Biochemist: The target is an archaeal HTH hxlR-type domain-containing protein: MVSERNNKKNYQCPVEATLDVIGGKWKPLILWQLRGEKLRFSGLRQNMQGISPKMLTKQLRELEADGLVFREVYPEIPPRVEYSLTEFGKTVIPVLEALCEWGNGYLGRECILGKNEGAKTSERLSQ

The starting minibinder is: SPQMEEERGWRAFLSLLDEVEEYLRNGEIAKAQALLNEVKANFTDEDYEEVIADFQLVIDIYAQ

The two are predicted to dock like this:
Amino acid sequence: MVSERNNKKNYQCPVEATLDVIGGKWKPLILWQLRGEKLRFSGLRQNMQGISPKMLTKQLRELEADGLVFREVYPEIPPRVEYSLTEFGKTVIPVLEALCEWGNGYLGRECILGKNEGAKTSERLSQ
Amino acid sequence: SPQMEEERGWRAFLSLLDEVEEYLRNGEIAKAQALLNEVKANFTDEDYEEVIADFQLVIDIYAQ
């Protein structure tokens, strides 16, 4: 699904479209963390050392505008905000898995699927 | 430094939101709205706007 933000671009290579939507250091990492769970802003930031609150906010807004991330506000006092993948956003996960496999091959180790900082019952040894 | 000024701005912002929260917890919806309007007028960066909108949603629900 092409978002309105990118609808008028003339892409010669589909990889360019992919990079426009999920490219950069932070967007793939945000999407990866949200696979299989909802997270609050602080949870995302805690797992992404070095990202400023302003940058994380910007990245999340772009992902939301592109239809990949859903921002849910629970009207408690004070408000509670959680982020999750949309159904469209979930279609990106196989792409991120391929990036993970390639990255671990580059680093000389196996990708640790299912080992996740926020939800982990890991039974395996990492490389 | 820019980092110190940003931090001070965020502290002031959060302190005012604590007051909005107090008004909401006490059922003083009109006072919560008035204070949030003042916050919106004085804190215009887009990072503030999103948090302000979250509080506006809560006020709107409690005003129903």

The structures are modelled, so every effect on binding is a prediction rather than a measurement.

Where does the binder's D54→V variant stand relative to the starting design?

Structural biologist: Far behind it in predicted binding. Binder D54, on helix 3, forms a salt bridge with target R71 and rests against target V73 and P79. Valine cannot pair with arginine, which may explain the drop, but this variant cannot be reliably placed on the target.

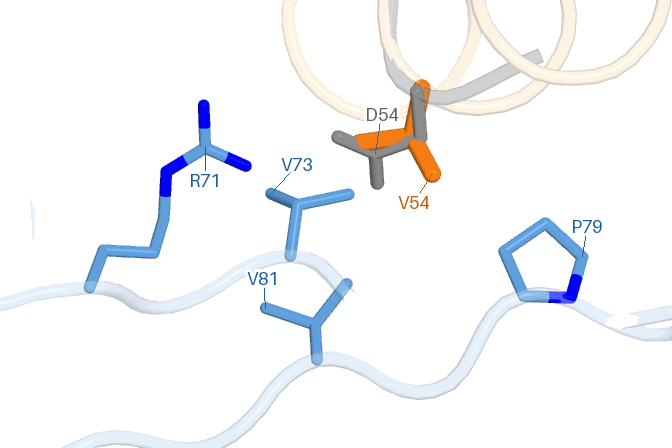
Binder mutation D54→V, with the old side chain gray, the new one orange, and target R71, V73, P79 and V81 blue. Each close-up shows one of several predicted models, with close polar atoms joined by dashes; a bond that most other predictions lack is treated as absent in the text.

Biochemist: Is V58→L worth synthesizing if I want tighter binding?

Structural biologist: No, it is predicted to bind far worse. Binder V58, a turn further along helix 3, nestles against P75, E76 and P79 in a target loop. Leucine is also hydrophobic but may be too long for that space; its own contacts are uncertain.

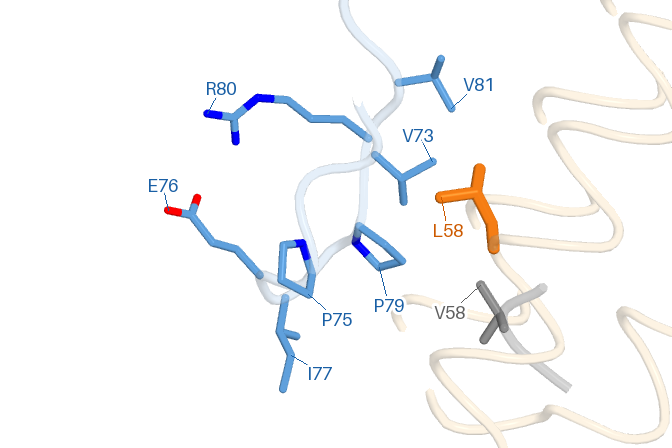
V58→L beside target P75, E76, I77 and P79.

Biochemist: Imagine a binder differing only by F55→Y. How would its affinity compare?

Structural biologist: Roughly unchanged, by prediction. Binder F55, on helix 3, lies against target P78 and P79, whereas tyrosine keeps only P79. Elsewhere, binder E6 gains a salt bridge to target K54, and binder R25 loses its hydrogen bond to the backbone of target I77. These shifts may offset each other.

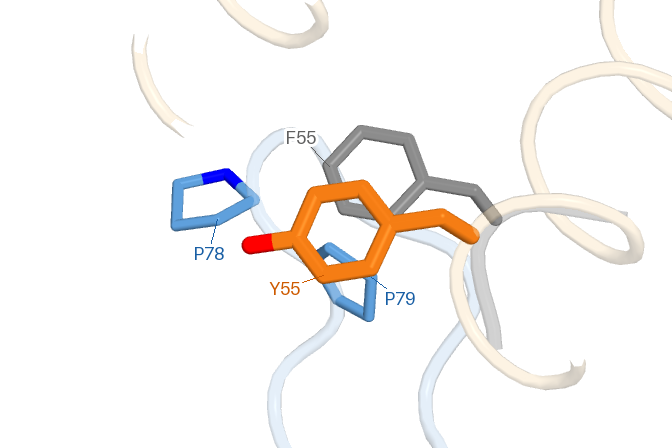
F55→Y with target P78 and P79.

Biochemist: Weaker or stronger with R25→M?

Structural biologist: Weaker, in the prediction. Binder R25, on helix 1, touches target I77 as well as bonding to its backbone. Methionine stays in contact but cannot donate that hydrogen bond, and binder E46 also loses its close fit against target R61. Either loss could contribute.

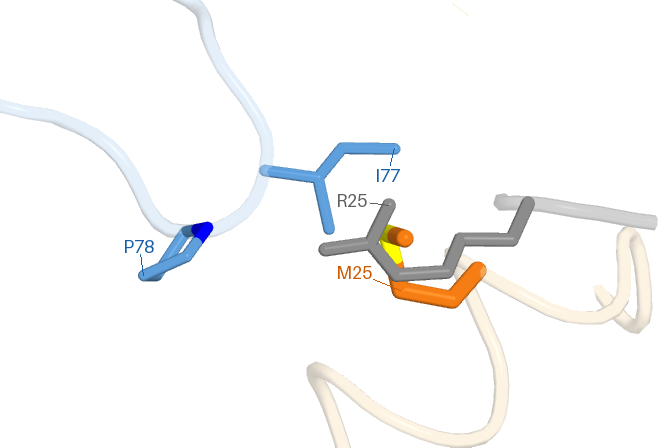
R25→M near target I77 and P78.

Biochemist: Where does D54→N stand against the best design so far?

Structural biologist: It is predicted to fall behind, so the starting design still leads. Asparagine has nearly aspartate's shape without its charge, suggesting that the salt bridge to target R71 matters. The modelled complex is too uncertain to confirm this.

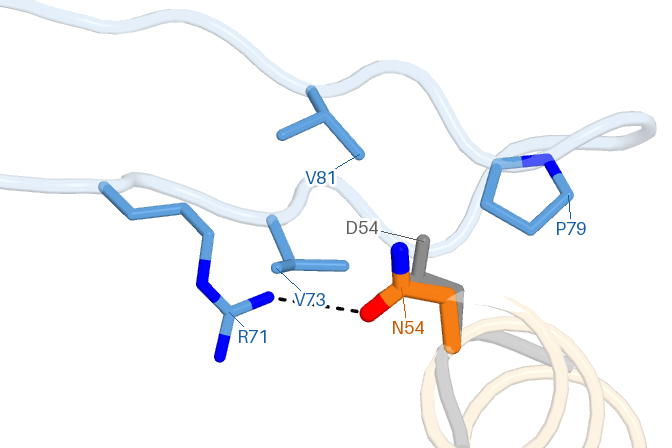
D54→N among target R71, V73, P79 and V81.

Biochemist: Would D54→E be worth making for tighter binding?

Structural biologist: No, it is expected to bind worse. Glutamate keeps the negative charge but adds a methylene group. Without a dependable structure, I can only infer that pairing with target R71 takes a particular reach as well as a charge.

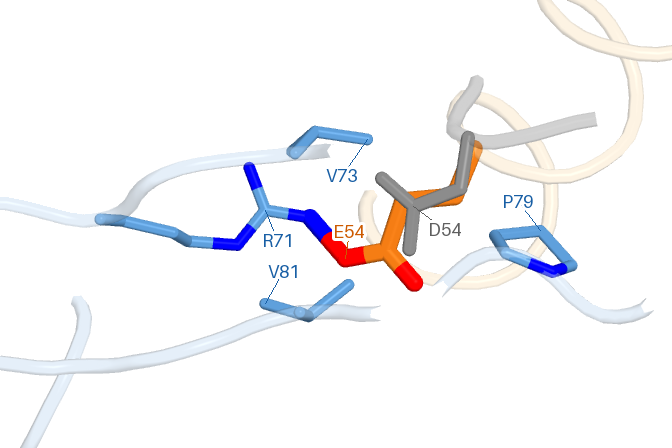
D54→E with target R71, V73, P79 and V81.

Biochemist: Suppose the only mutation is E21→L. What happens to affinity?

Structural biologist: Predicted affinity is much lower. Binder E21, on helix 1, leans on target P78. Leucine might seem a natural partner for a proline ring, but its forked end may fit poorly here. Its placement is unresolved, so the contacts offer no explanation.

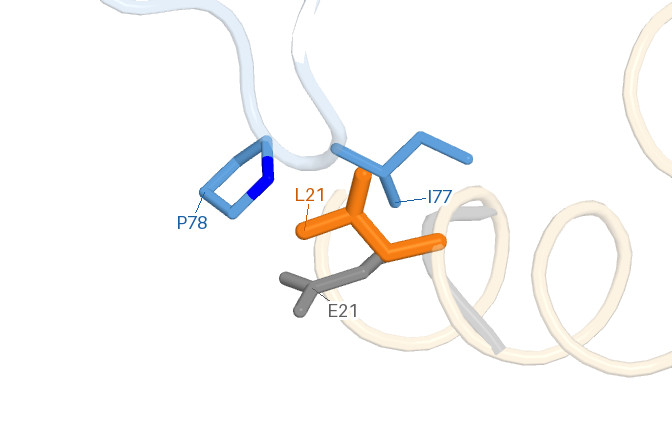
E21→L laid onto the earlier design's pose, beside target I77 and P78.

Biochemist: Is the binder weaker or stronger with L57→V?

Structural biologist: Much weaker, as computed. Binder L57, on helix 3, only grazes target V73, which hardly accounts for such a drop, and the variant has no trustworthy binding geometry. Valine favors helices less than leucine does, so the cost might lie within the binder itself.

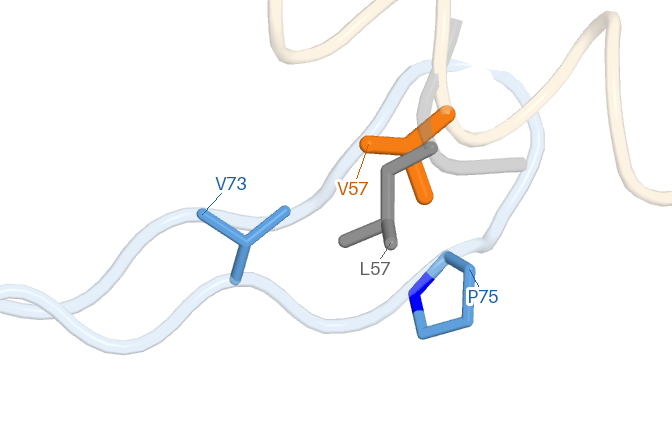
L57→V near target V73 and P75.

Biochemist: How does E21→T stand relative to the best design so far?

Structural biologist: Ahead in predicted binding, and it is carried forward. Where glutamate meets only target P78, threonine meets both I77 and P78, although binder R25 gives up its hydrogen bond and close contact with target I77. Given leucine's result, I suspect that a compact shape suits this loop and that removing the charge is not enough.

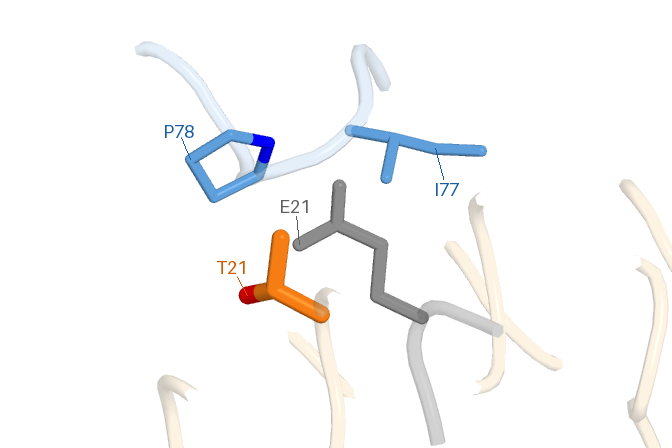
E21→T beside target I77 and P78.

Biochemist: With T21 in the binder, is D54→W worth synthesizing?

Structural biologist: No, predicted binding is far worse. Tryptophan spreads across target R71, V73, P79 and V81, but the salt bridge to R71 is gone. Broader contact apparently cannot make up for that charge pair.

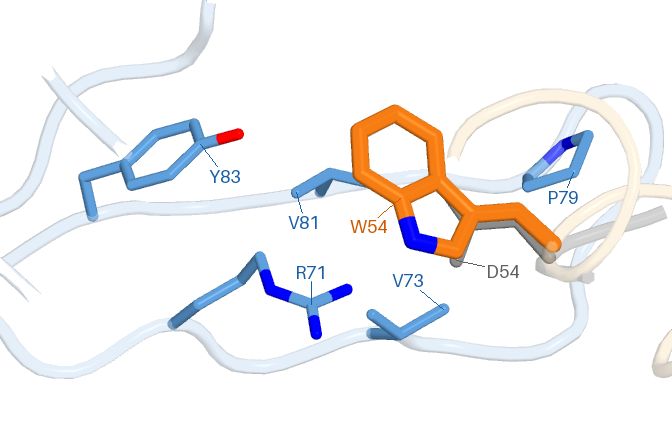
D54→W among target R71, V73, P79, V81 and Y83.

Biochemist: Imagine D54→F instead. How would its affinity compare with the best design so far?

Structural biologist: It is predicted to be much lower, with no clear arrangement on the target. Phenylalanine puts an uncharged ring where aspartate pairs with target R71, so both bulk and lost charge may count against it.

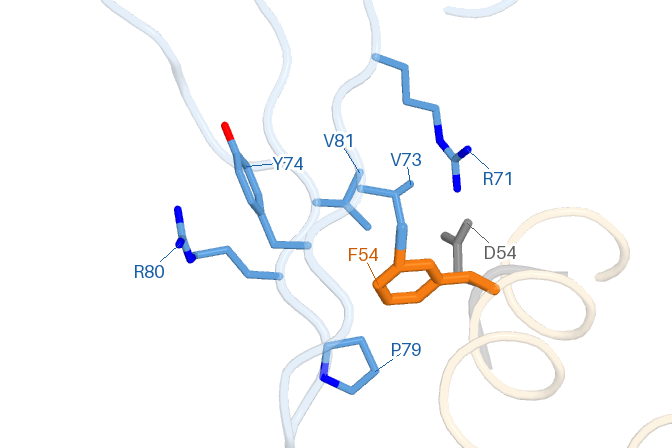
D54→F with target residues including R71, V73, P79 and V81.

Biochemist: Weaker or stronger with Y62→K?

Structural biologist: Neither, by prediction, so tyrosine stays. Binder Y62, near the end of helix 3, touches target I77, and so does lysine. Its hydrocarbon stem can probably stand in for the ring.

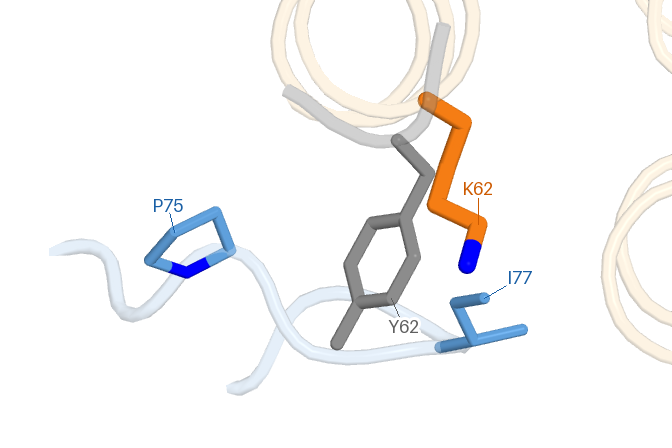
Y62→K near target P75 and I77.

Biochemist: Where does E50→M stand?

Structural biologist: Ahead in predicted binding, so it joins T21. Binder E50, on helix 3, forms a salt bridge with target R71 but also sits near the negatively charged target E64. Methionine gives up the bridge, avoids the like-charge pairing and lies along target R61 and R71.

Meanwhile, binder W10 reaches target T57, and binder D47 gains a salt bridge to target K54 and contact with target K58. Less repulsion and a closer fit plausibly outweigh the lost bridge.

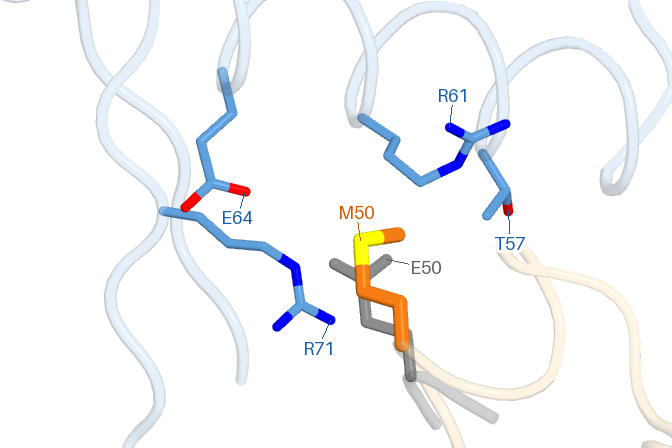
E50→M among target T57, R61, E64 and R71.

Biochemist: Is adding D47→V worthwhile for tighter binding?

Structural biologist: Likely yes: predicted binding improves, and the mutation is kept. Binder D47, early in helix 3, has salt bridges to target K54 and R61 and touches target T57 and K58. Valine instead settles against target P53, K54 and T57.

Binder E6 also gains contact with target P53 and hydrogen bonds to target S52 and the K54 backbone. Against that, binder W10 loses target K54 and T57, and binder M50 loses target R61. The benefit may come from this wider rearrangement as much as from valine's own contacts.

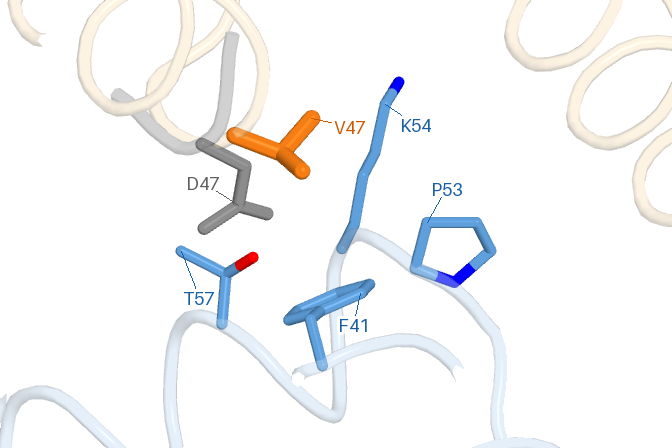
D47→V with the old binder laid onto the new pose, near target F41, P53, K54 and T57.

Biochemist: Picture that design with only V47→A changed. How does affinity compare?

Structural biologist: Predicted affinity is comparable, and valine stays. Alanine keeps the contact with target T57 but loses P53 and K54. Those contacts therefore seem dispensable, and the earlier gain may owe more to replacing aspartate with something small and nonpolar.

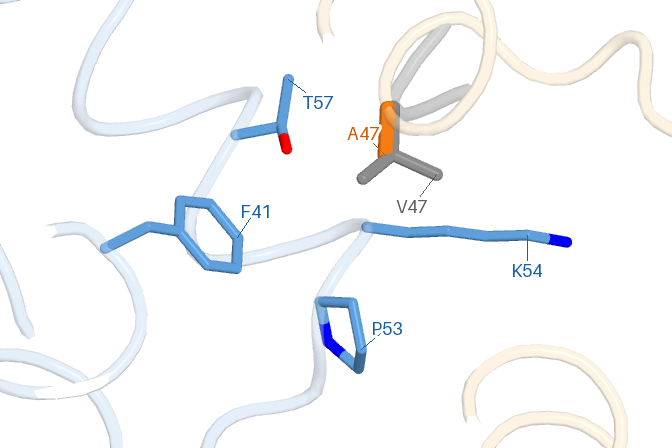
V47→A near target F41, P53, K54 and T57.

Biochemist: Weaker or stronger with F55→Y on the best design so far?

Structural biologist: Neither, as modelled, so phenylalanine remains. Here both rings lie against target P78 and P79. The aromatic face probably does the work against the prolines, with the hydroxyl adding little.

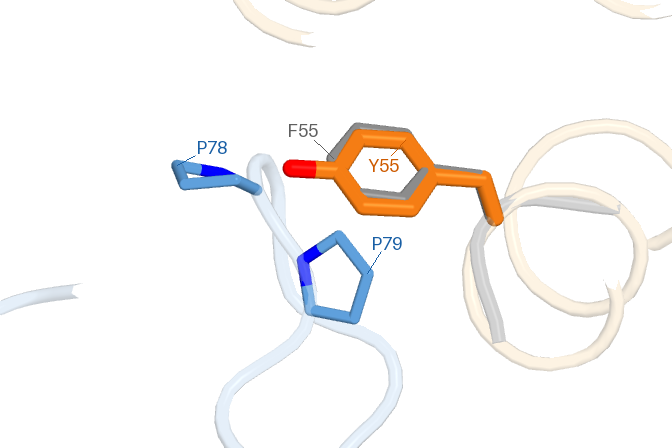
F55→Y beside target P78 and P79.

Biochemist: Where does V58→W stand relative to that design?

Structural biologist: Far behind in predicted binding. Tryptophan retains valine's contacts with target P75, E76 and P79, adds I77, and hydrogen bonds to the E76 backbone. Target I77 gains contact with binder R25 but loses binder L24. The contacts alone don't explain so large a drop; perhaps the bulky ring disturbs how the loop sits against the binder's helices.

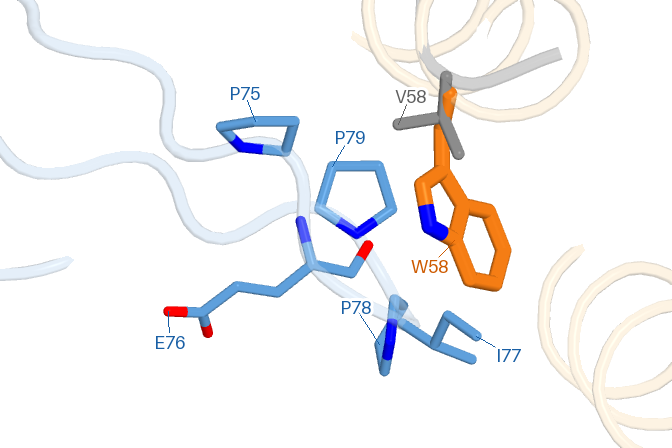
V58→W beside target P75, E76, I77, P78 and P79.

Biochemist: Is R25→M worth making in the binder that carries T21, V47 and M50?

Structural biologist: Probably not; predicted binding looks unchanged, so arginine stays. Binder R25 now only skims target I77 and P78, while methionine rests on I77. Unlike in the starting design, arginine has no hydrogen bond to that backbone to lose, which may be why the same mutation is now tolerated.

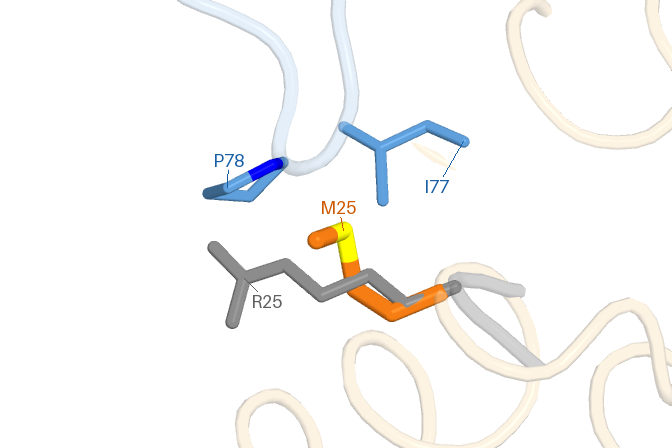
R25→M with target I77 and P78.

Biochemist: Which design comes out best overall?

Structural biologist: The E21→T/D47→V/E50→M variant, which is predicted to bind far better than the start and has a confidently modelled interface. Its sequence is: SPQMEEERGWRAFLSLLDEVTEYLRNGEIAKAQALLNEVKANFTDEVYEMVIADFQLVIDIYAQ

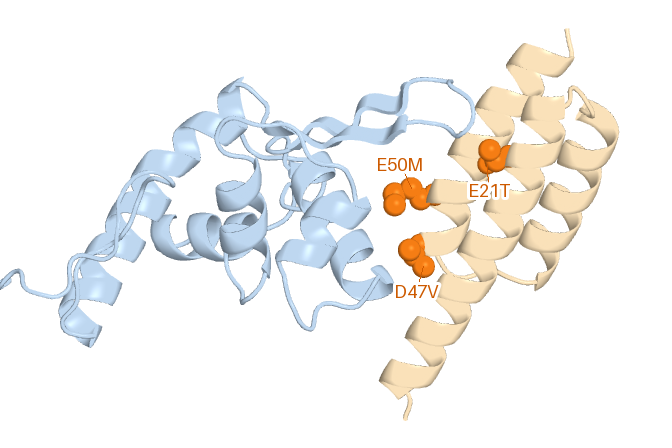
The whole final complex, with the target pale blue, the binder pale orange, and the side chains changed by E21→T/D47→V/E50→M as orange spheres.

Biochemist: What does this target want from a binder?

Structural biologist: The predictions favor a close, largely nonpolar fit around the target loop from P75 to P79. The binder supplies a compact threonine at 21, an aromatic ring at 55 and valine at 58, supported by L24, I61 and position 62, where tyrosine or lysine serves. Next to that loop, they favor aspartate at binder position 54, paired with target R71; every replacement tried fares worse, even asparagine and glutamate.

Earlier in helix 3, they favor uncharged side chains: methionine at 50, against target T57 and R71 in the final model, and valine or alanine at 47. Polar contacts surround this patch, with binder E7, D45 and E46 pairing with target R45, K54 and R61 respectively, and binder E6 hydrogen bonding to target S52 and K54. Binder W10 covers target F41 and P53. No variant tests these surrounding residues directly.

The predictions argue against leucine at binder position 21, larger side chains at 58, valine at 57, and a return to the original acids at 47 and 50. They appear to reward size and charge matched to each site over added bulk or salt bridges for their own sake.